A minibinder against TrbB, mutation by mutation

The surface covered by this binder is mostly greasy, with charge at its edges. Neighboring strands offer aromatic and aliphatic side chains beside a lysine, a proline-rich loop runs past them, and a short stretch of helix closes one side. The target is TrbB, the type-F conjugative transfer system pilin assembly thiol-disulfide isomerase from Enterobacterales, and the sequence used here may be only one domain of it. The binder is a minibinder of 79 residues. Every structure and every verdict on binding below is a computed prediction, with no experiment behind it, so whether any of these designs really binds is unknown.

Target sequence: MKCFLLALLLIGGVHASTWDDIAALDALKMQAAREKAKPVVARWFRLSNGRQVNLNHWKLVLFMQSACVYCQHFDPMLRQFSAESGLSVFPYSLDGQGDAAYPHALPVPPAVMAEFFQQGMPIATPTTFLVNVNTMETFPLMQGAVDRPGLVARLDDVFQMALNKGMK

Starting design: DILKPLIENLKLSFMGVLSLVKMKVEGNRVYIEMPVEPGVTEEDVRRFYSLLLANVEGEYAFTVKLRGDRAFIIITRLD

Folding the sequences together gives this model.
């Protein structure tokens, strides 16, 4: 038996047979799919100090809610900025509903809230963080809505701090 | 790697509890085993992954199965 789940074959009981069941079902549904390699195109963001950040190493985590008036103004600008700059946005919803800009915002798990909103930080929307996807280290970006120049200025400040801390 | 955007979003969605999640990457697939709270249904887990995948670049299919207090998920990138 060729095993897709090496770590689970020697575990007795229900869990081992469960993986066999789901793997068999998945194999029946899958066609011979060719794995396609896509080249990763670097997206550089130039800082005011002359340094650059590879945006492929970063995500902007957005905490929003559908009933948030400030989000209704901020979220469309952020979406457009993301599309133009290449900075990926991961949207969480505190009320479990998306908005027009982020209709698929993910309901935020309690553990995620605890991880981001530390040290007495108020829970508010919109709130944004930068996350380095290689280290998973979080950097508070802002609380509240801003315009595009304000967002760019804040990104400049936070990226400079992150680079000084040794992030890449 | 074509699965990097997916892995990044999975890690974000499991922040704070990543140690409780078993993930294995094999080819164009990710295999996930995770705990679920009492009362969580297969439909709840399917909705969670449907929303997660809607925020990831690429086309994906996924399969969910619940057994006891654990969920088993296979995610396959199609493009």
């Amino acid at each position: 038996m060729k095993c897709f789940l090496l770590a689970l074959l020697l575990i007795g009981g229900v869990h081992a047979s469960t993986w066999d069941d789901i793997a068999a079902l998945d194999a029946l549904k899958m066609q011979a799919a060719r794995e396609k390699a896509k080249p990763v195109v670097a997206r550089w963001f130039r800082l005011s100090n002359g340094r650059q950040v590879n945006l492929n190493h970063w995500k902007l985590v957005l905490f929003m809610q559908s009933a948030c008036v400030y989000c209704q103004h901020f979220d469309p600008m952020l979406r457009q900025f993301s599309a133009e700059s290449g900075l990926s946005v991961f949207p969480y919803s505190l009320d479990g509903q998306g908005d027009a800009a982020y209709p698929h915002a993910l309901p935020v798990p309690p553990a995620v809230m605890a991880e981001f909103f530390q040290q007495g930080m108020p829970i508010a929307t919109p709130t944004t963080f930068l996350v380095n996807v290689n280290t998973m280290e979080t950097f508070p970006l802002m609380q509240g809505a801003v315009d595009r120049p304000g967002l760019v200025a804040r990104l400049d400040d936070v990226f400079q701090m992150a680079l000084n801390k040794g992030m890449k | 790697d074509i699965l990097k955007p997916l892995i990044e979003n999975l890690k974000l969605s499991f922040m704070g509890v990543l140690s409780l999640v078993k993930m294995k990457v094999e080819g164009n697939r990710v295999y996930i085993e995770m705990p679920v709270e009492p009362g969580v249904t297969e439909e709840d887990v399917r909705r969670f992954y449907s929303l997660l995948l809607a925020n990831v670049e690429g086309e994906y299919a996924f399969t969910v199965k619940l057994r006891g207090d654990r969920a088993f998920i296979i995610i396959t990138r199609l493009d």

On the target, the strand residues are K59, V61, F90, P91, Y92, V131 and M136, the loop runs from H104 to P109, and the helical part includes V112, E115 and F116. In the starting design, helix 1 of the binder lies over the strands. There L12 packs among K59, V61, F90, V131 and M136, N9 hydrogen-bonds to K59, and K11 lies on M136. Helix 2 faces the loop, with F48 on L106, L51 on H104 and P107, and N55 on P91. The binder's strands reach a separate region near the start of the target chain, around H15, W19, I22 and D26. Each mutant below is made from the best design so far and compared with it.

1. The first mutant carries E33D, in strand 2 of the binder, and it is predicted to strengthen binding. E33 packs on the target's W19, whereas D33, one carbon shorter, only grazes H15 and W19. Elsewhere, E8 no longer packs on K59, and R77 no longer sits close to K38, which has the same charge. Easing that repulsion may help a little, but the contacts on the whole shrink and do not really explain the gain. E33D is carried forward.

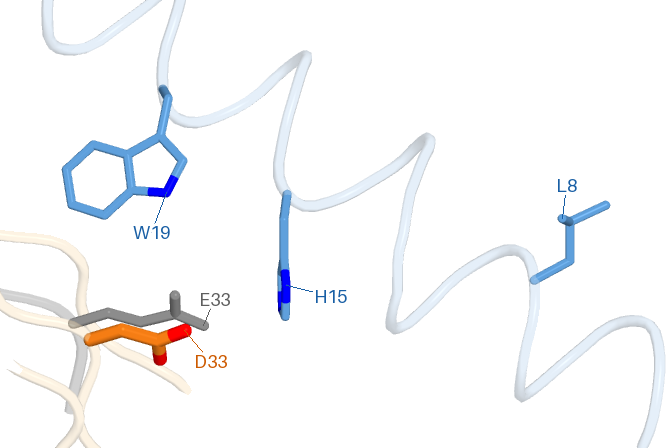
Close-up of E33D, with the old side chain in gray, the new one in orange and the target's L8, H15 and W19 in blue. Each close-up shows one of several predicted models, with close polar atoms joined by dashes; the discussion ignores those that don't recur across predictions.

2. Next comes D79E, at the last residue of the binder, and the predicted binding is essentially unchanged. D79 pairs backbone to backbone with the target's K36 and A37, while E79 makes only light contact with R34 and E35. Two contacts appear elsewhere: V17 packs on A111, and the side chain of R47 hydrogen-bonds to the backbone of G96. F72 loses its packing on H15. Both residues are acids, so the chemistry at the chain end hardly changes, which may be why the prediction hardly moves. The best design so far keeps D79.

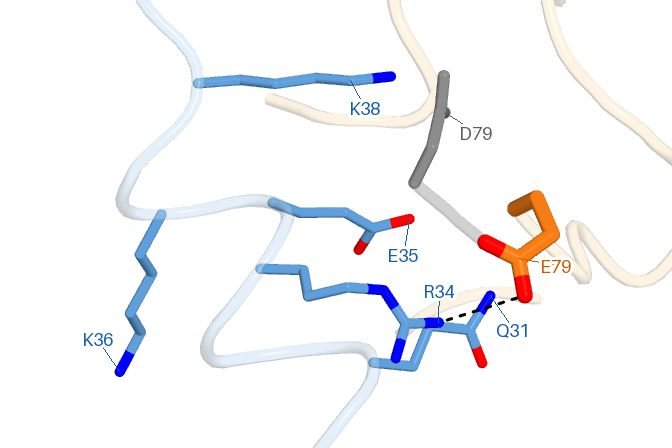
Close-up of D79E with the target's Q31, R34, E35, K36 and K38.

3. This mutant combines R46K and N55Q, both in helix 2, and it is predicted to strengthen binding by a large margin. Residue 46 has no steady contact with the target as arginine or as lysine. Q55 repeats what N55 does, packing on P91 while its side chain hydrogen-bonds to the backbone of H104. Around them, R47 gains a hydrogen bond to the backbone of G96 and L52 begins to pack on L106. In exchange, F62 loses a backbone hydrogen bond to K29, F72 its packing on H15, and L78 its packing on A33. Glutamine keeps the amide of asparagine on a longer side chain, which may suit this spot, but the two mutations arrive together and the gain cannot be assigned to either. Both are carried forward.

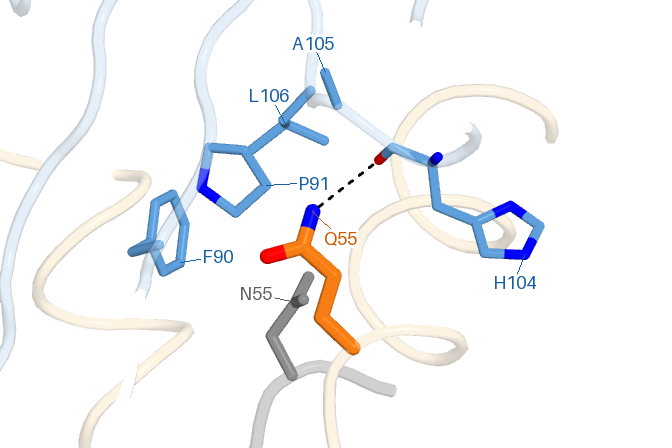
Close-up of N55Q with the target's F90, P91, H104, A105 and L106.

4. L51F, also in helix 2, is predicted to weaken binding severely. L51 packs on both H104 and P107 of the target loop. F51 keeps P107 but loses H104, and the neighboring L52 comes away from L106. The likely reason is size, since a phenylalanine ring is bulkier than leucine and may not fit where the helix meets the loop. L51 stays.

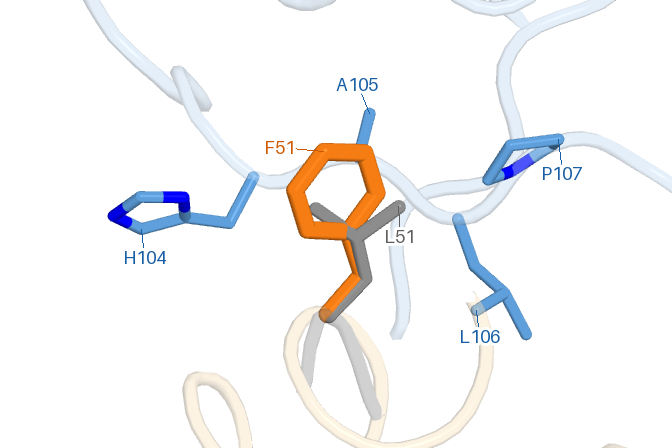
Close-up of L51F, the old binder laid onto the new pose, with the target's H104, A105, L106 and P107.

5. E8N and L12M together change two residues of helix 1, and the mutant is predicted to bind far more weakly. N8 still packs on V133, as E8 does. M12 still packs on F90, V131 and M136 and keeps its backbone hydrogen bond to Y92, trading K59 for V61. Farther away, L52 loses L106. These are modest changes for so large a drop, and the contacts do not explain it. Nor can this mutant say which mutation does the harm. The best design so far keeps E8 and L12.

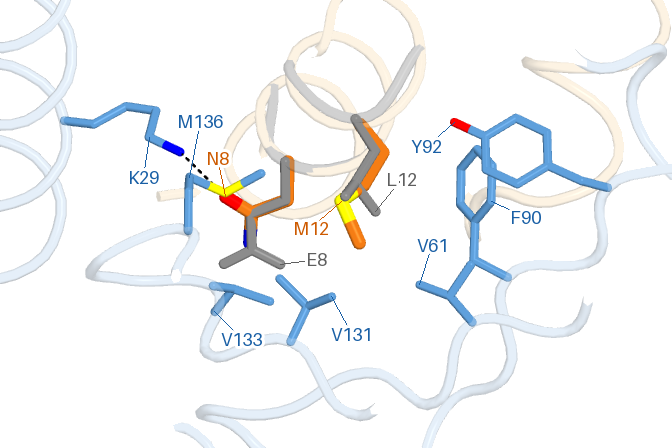
Close-up of L12M and E8N, the old binder laid onto the new pose, with the target's K29, V61, F90, Y92, V131, V133 and M136.

6. With K11A, in helix 1, the model expects weaker binding, though not a collapse. Both side chains pack on the target's M136, and no other contact is seen to change. Alanine is much the smaller of the two, so it probably covers less of the methionine than the long carbon chain of lysine does. K11 is retained.

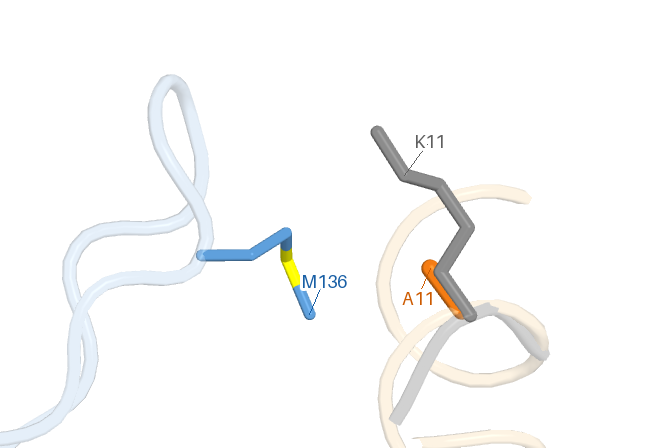
Close-up of K11A, the old binder laid onto the new pose, with the target's M136.

7. E8M changes residue 8 alone, and it is predicted to weaken binding greatly. As with the asparagine tried earlier, the contact with V133 survives, so packing does not account for the loss. What disappears is a negative charge in the neighborhood of K59, a residue that E8 packs on in the starting design. Losing that charge is a plausible cause, although no salt bridge between the two is seen in the models. E8 stays.

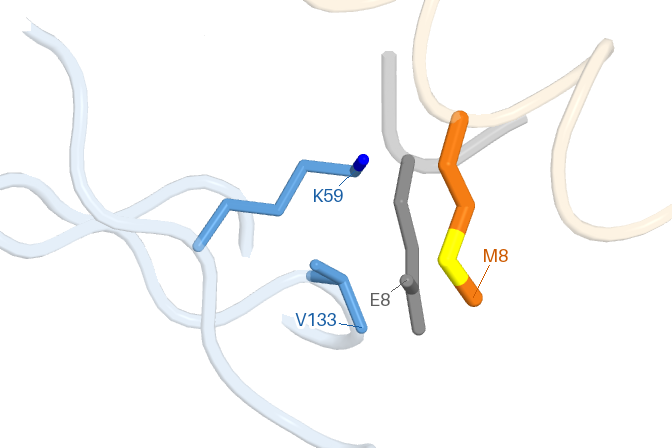
Close-up of E8M with the target's K59 and V133.

8. N9D, one position along helix 1, is predicted to strengthen binding. N9 hydrogen-bonds to K59 and packs on F90. D9 keeps the packing on F90 and turns the hydrogen bond into a salt bridge with K59. T76, far away in strand 4, also picks up a hydrogen bond to D26. Placing a negative charge against the lysine is the simplest explanation for the improvement. N9D joins the best design so far.

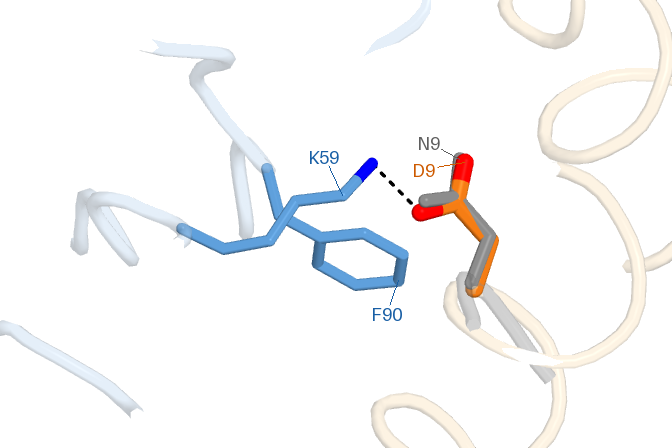
Close-up of N9D, the old binder laid onto the new pose, with the target's K59 and F90.

9. I32Q, in strand 2, is predicted to weaken binding badly. I32 does no more than brush the target's W19, and Q32 has no steady contact at all. L52 gains packing on F90, while F72 loses I22. So little changes at the interface that the cause may lie within the binder, where a polar side chain replaces a greasy one and could disturb the fold. I32 remains in place.

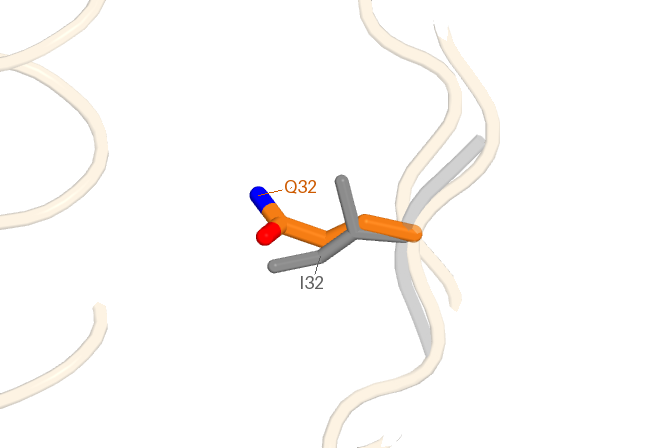
Close-up of I32Q, the old binder laid onto the new pose, with no target residue close enough to be drawn.

10. F48G in helix 2 and F62L in strand 3 are made together, and predicted binding falls steeply. F48 packs on L106 and P109, and G48 touches nothing steadily. At the other site, F62 makes a backbone hydrogen bond to K29, and L62 only grazes that residue. L51 also loses P107, and L78 its backbone pairing with R34. Glycine has no side chain to cover the loop, which probably accounts for part of the loss, but F62L may contribute too. Neither mutation is kept.

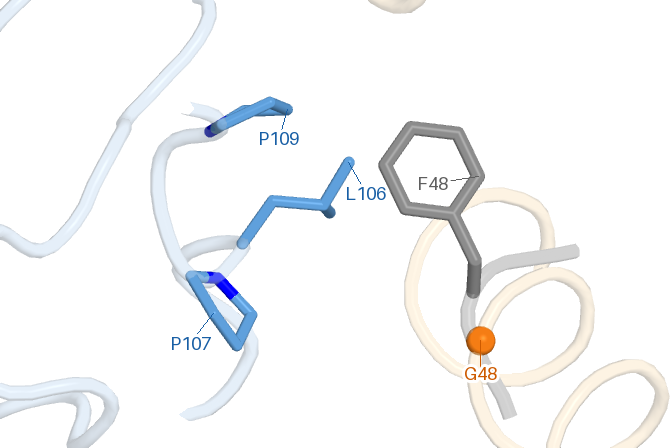
Close-up of F48G with the target's L106, P107 and P109.

11. L52Y, again in helix 2, is predicted to weaken binding by a wide margin. L52 packs on the target's L106, but the model does not place Y52 with any confidence, so its contacts cannot be described. Tyrosine is larger than leucine and carries a polar hydroxyl, and it may simply fit poorly against L106. L52 stays.

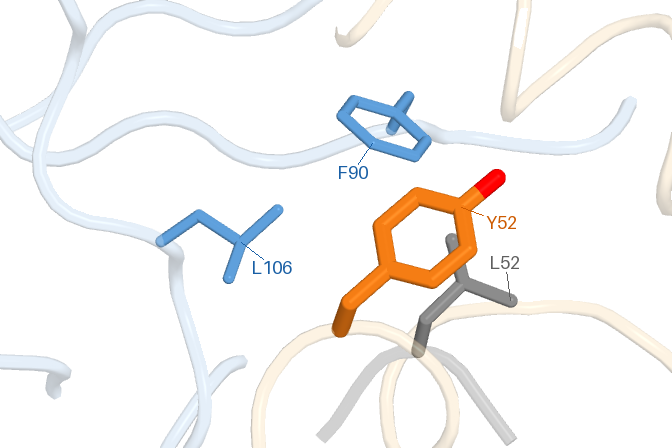
Close-up of L52Y with the target's F90 and L106.

12. F48L returns to position 48 with a milder change, and the mutant is still predicted to bind more weakly. L48 keeps the packing on L106 but gives up P109. In the strands and at the chain end, T76 loses its hydrogen bond to D26, and L78 its backbone pairing with R34. Leucine is smaller than phenylalanine and has no ring, so it probably covers less of this loop. F48 is kept.

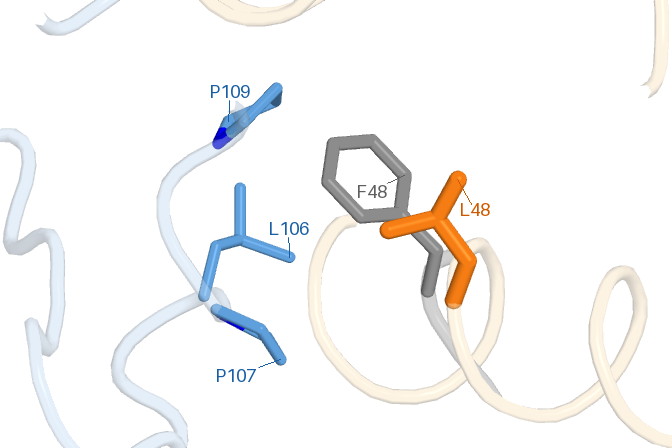
Close-up of F48L with the target's L106, P107 and P109.

13. L78I and D79E alter the last two residues of the binder, and predicted binding stays about level. I78 packs on M30 in place of the backbone pairing that L78 has with R34. E79, like D79, makes only light contact, now with A33 and E35. Several strand contacts vanish as well: T63 with L25, K65 with I22, and the salt bridge between R67 and D21. That these losses cost so little suggests that this edge of the interface contributes weakly. The best design so far is left as it is.

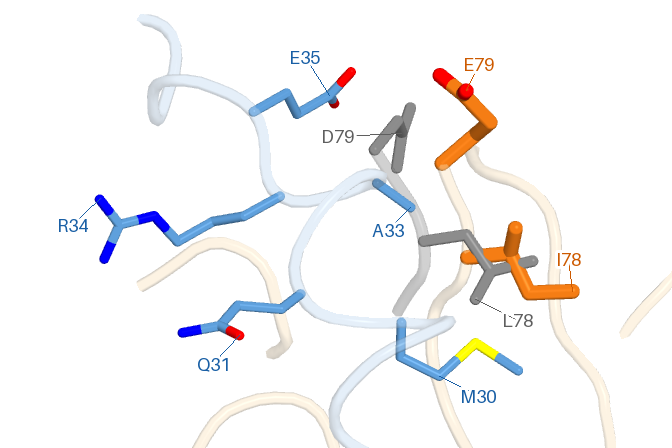
Close-up of L78I and D79E with the target's M30, Q31, A33, R34 and E35.

14. E8L and L12G, both in helix 1, make a mutant that is predicted to bind far more weakly. E8 packs on V133. L12 packs on K59, F90, V131 and M136 and has a backbone hydrogen bond to Y92. In the mutant neither new residue is positioned reliably, so there are no dependable new contacts to compare. One mutation removes a negative charge and the other a large greasy side chain from the middle of the strand surface. Either could be costly, and the pair does not separate them. Both original residues stay.

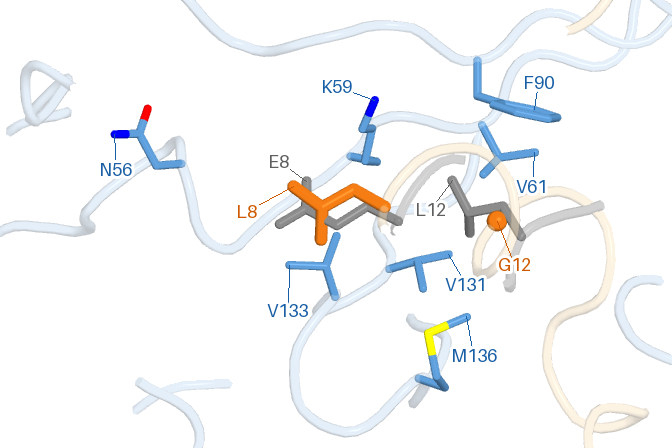
Close-up of L12G and E8L, laid onto the earlier design's pose, with the target's N56, K59, V61, F90, V131, V133 and M136.

15. Q55K, in helix 2, is predicted to weaken binding severely. Q55 packs on P91 and H104, and its side chain hydrogen-bonds to the backbone of H104. K55 packs on F90 and P91 and loses H104 altogether, while T76 loses its hydrogen bond to D26. Lysine has no amide and brings a positive charge, so it seems a poor stand-in for glutamine beside this loop. Q55 remains.

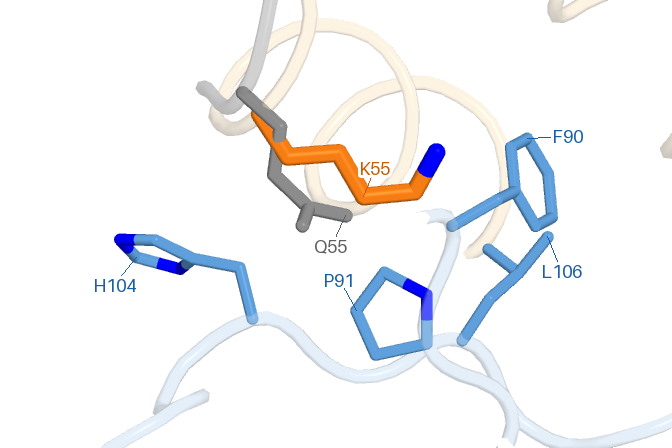
Close-up of Q55K with the target's F90, P91, H104 and L106.

16. F14M in helix 1 and D44E in helix 2 are introduced together, and the mutant is predicted to strengthen binding. None of the four side chains, old or new, has a steady contact with the target. The only change seen at the interface is a loss, the backbone pairing of L78 with R34. The contacts therefore do not explain the gain, and it cannot be divided between the two mutations. Both are carried forward.

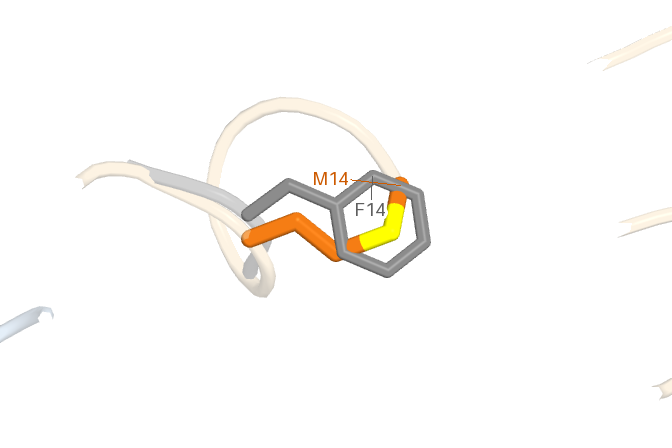
Close-up of F14M, the old binder laid onto the new pose, with no target residue close enough to be drawn.

That last mutant is the best design overall. It carries E33D, R46K, N55Q, N9D, F14M and D44E, and it is predicted to bind far more strongly than the starting design.

Final design: DILKPLIEDLKLSMMGVLSLVKMKVEGNRVYIDMPVEPGVTEEEVKRFYSLLLAQVEGEYAFTVKLRGDRAFIIITRLD

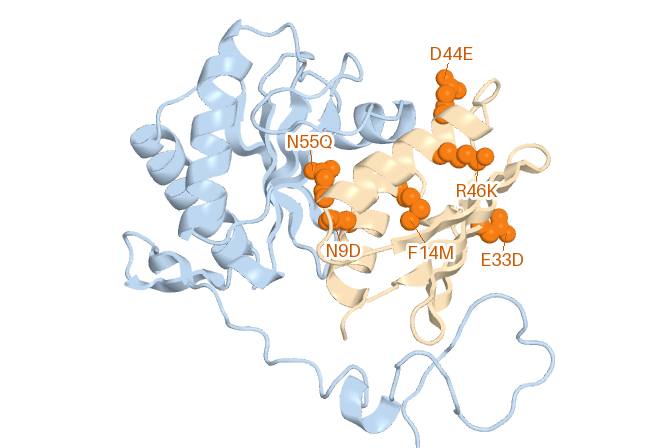
The whole final complex, with the target in pale blue, the binder in pale orange and the side chains that differ from the start as orange spheres.

What the predictions favor for this target is a binder that holds the strand surface with one helix and the proline-rich loop with another. On helix 1, position 9 calls for an acid to meet K59, and aspartate does better there than asparagine. Position 8 also favors glutamate: methionine alone is costly, and asparagine and leucine fail in company with changes at L12. L12 itself has the richest set of contacts, but it is never tested alone, so the preference for leucine there is likely rather than shown. At position 11, lysine covers M136 better than alanine does.

On helix 2, the loop favors phenylalanine at 48, over L106 and P109, and leucine at both 51 and 52. Larger aromatic residues at 51 and 52 are predicted to be harmful, as is trimming F48. Position 55 suits an amide that can reach the backbone of H104. Glutamine is clearly favored over lysine, while its advantage over asparagine is uncertain because R46K came with it.

The region around W19 and I22 looks less demanding. E33D improves the prediction while loosening contact there, changes at 78 and 79 make little difference, and the final design has no confident contacts in that area. This is not a license to change the strands freely, since I32Q is predicted to be very damaging with hardly any contact to lose. The things to avoid are removing the negative charge at position 8, putting bulk at 51 or 52, shrinking F48, and placing a polar residue at I32.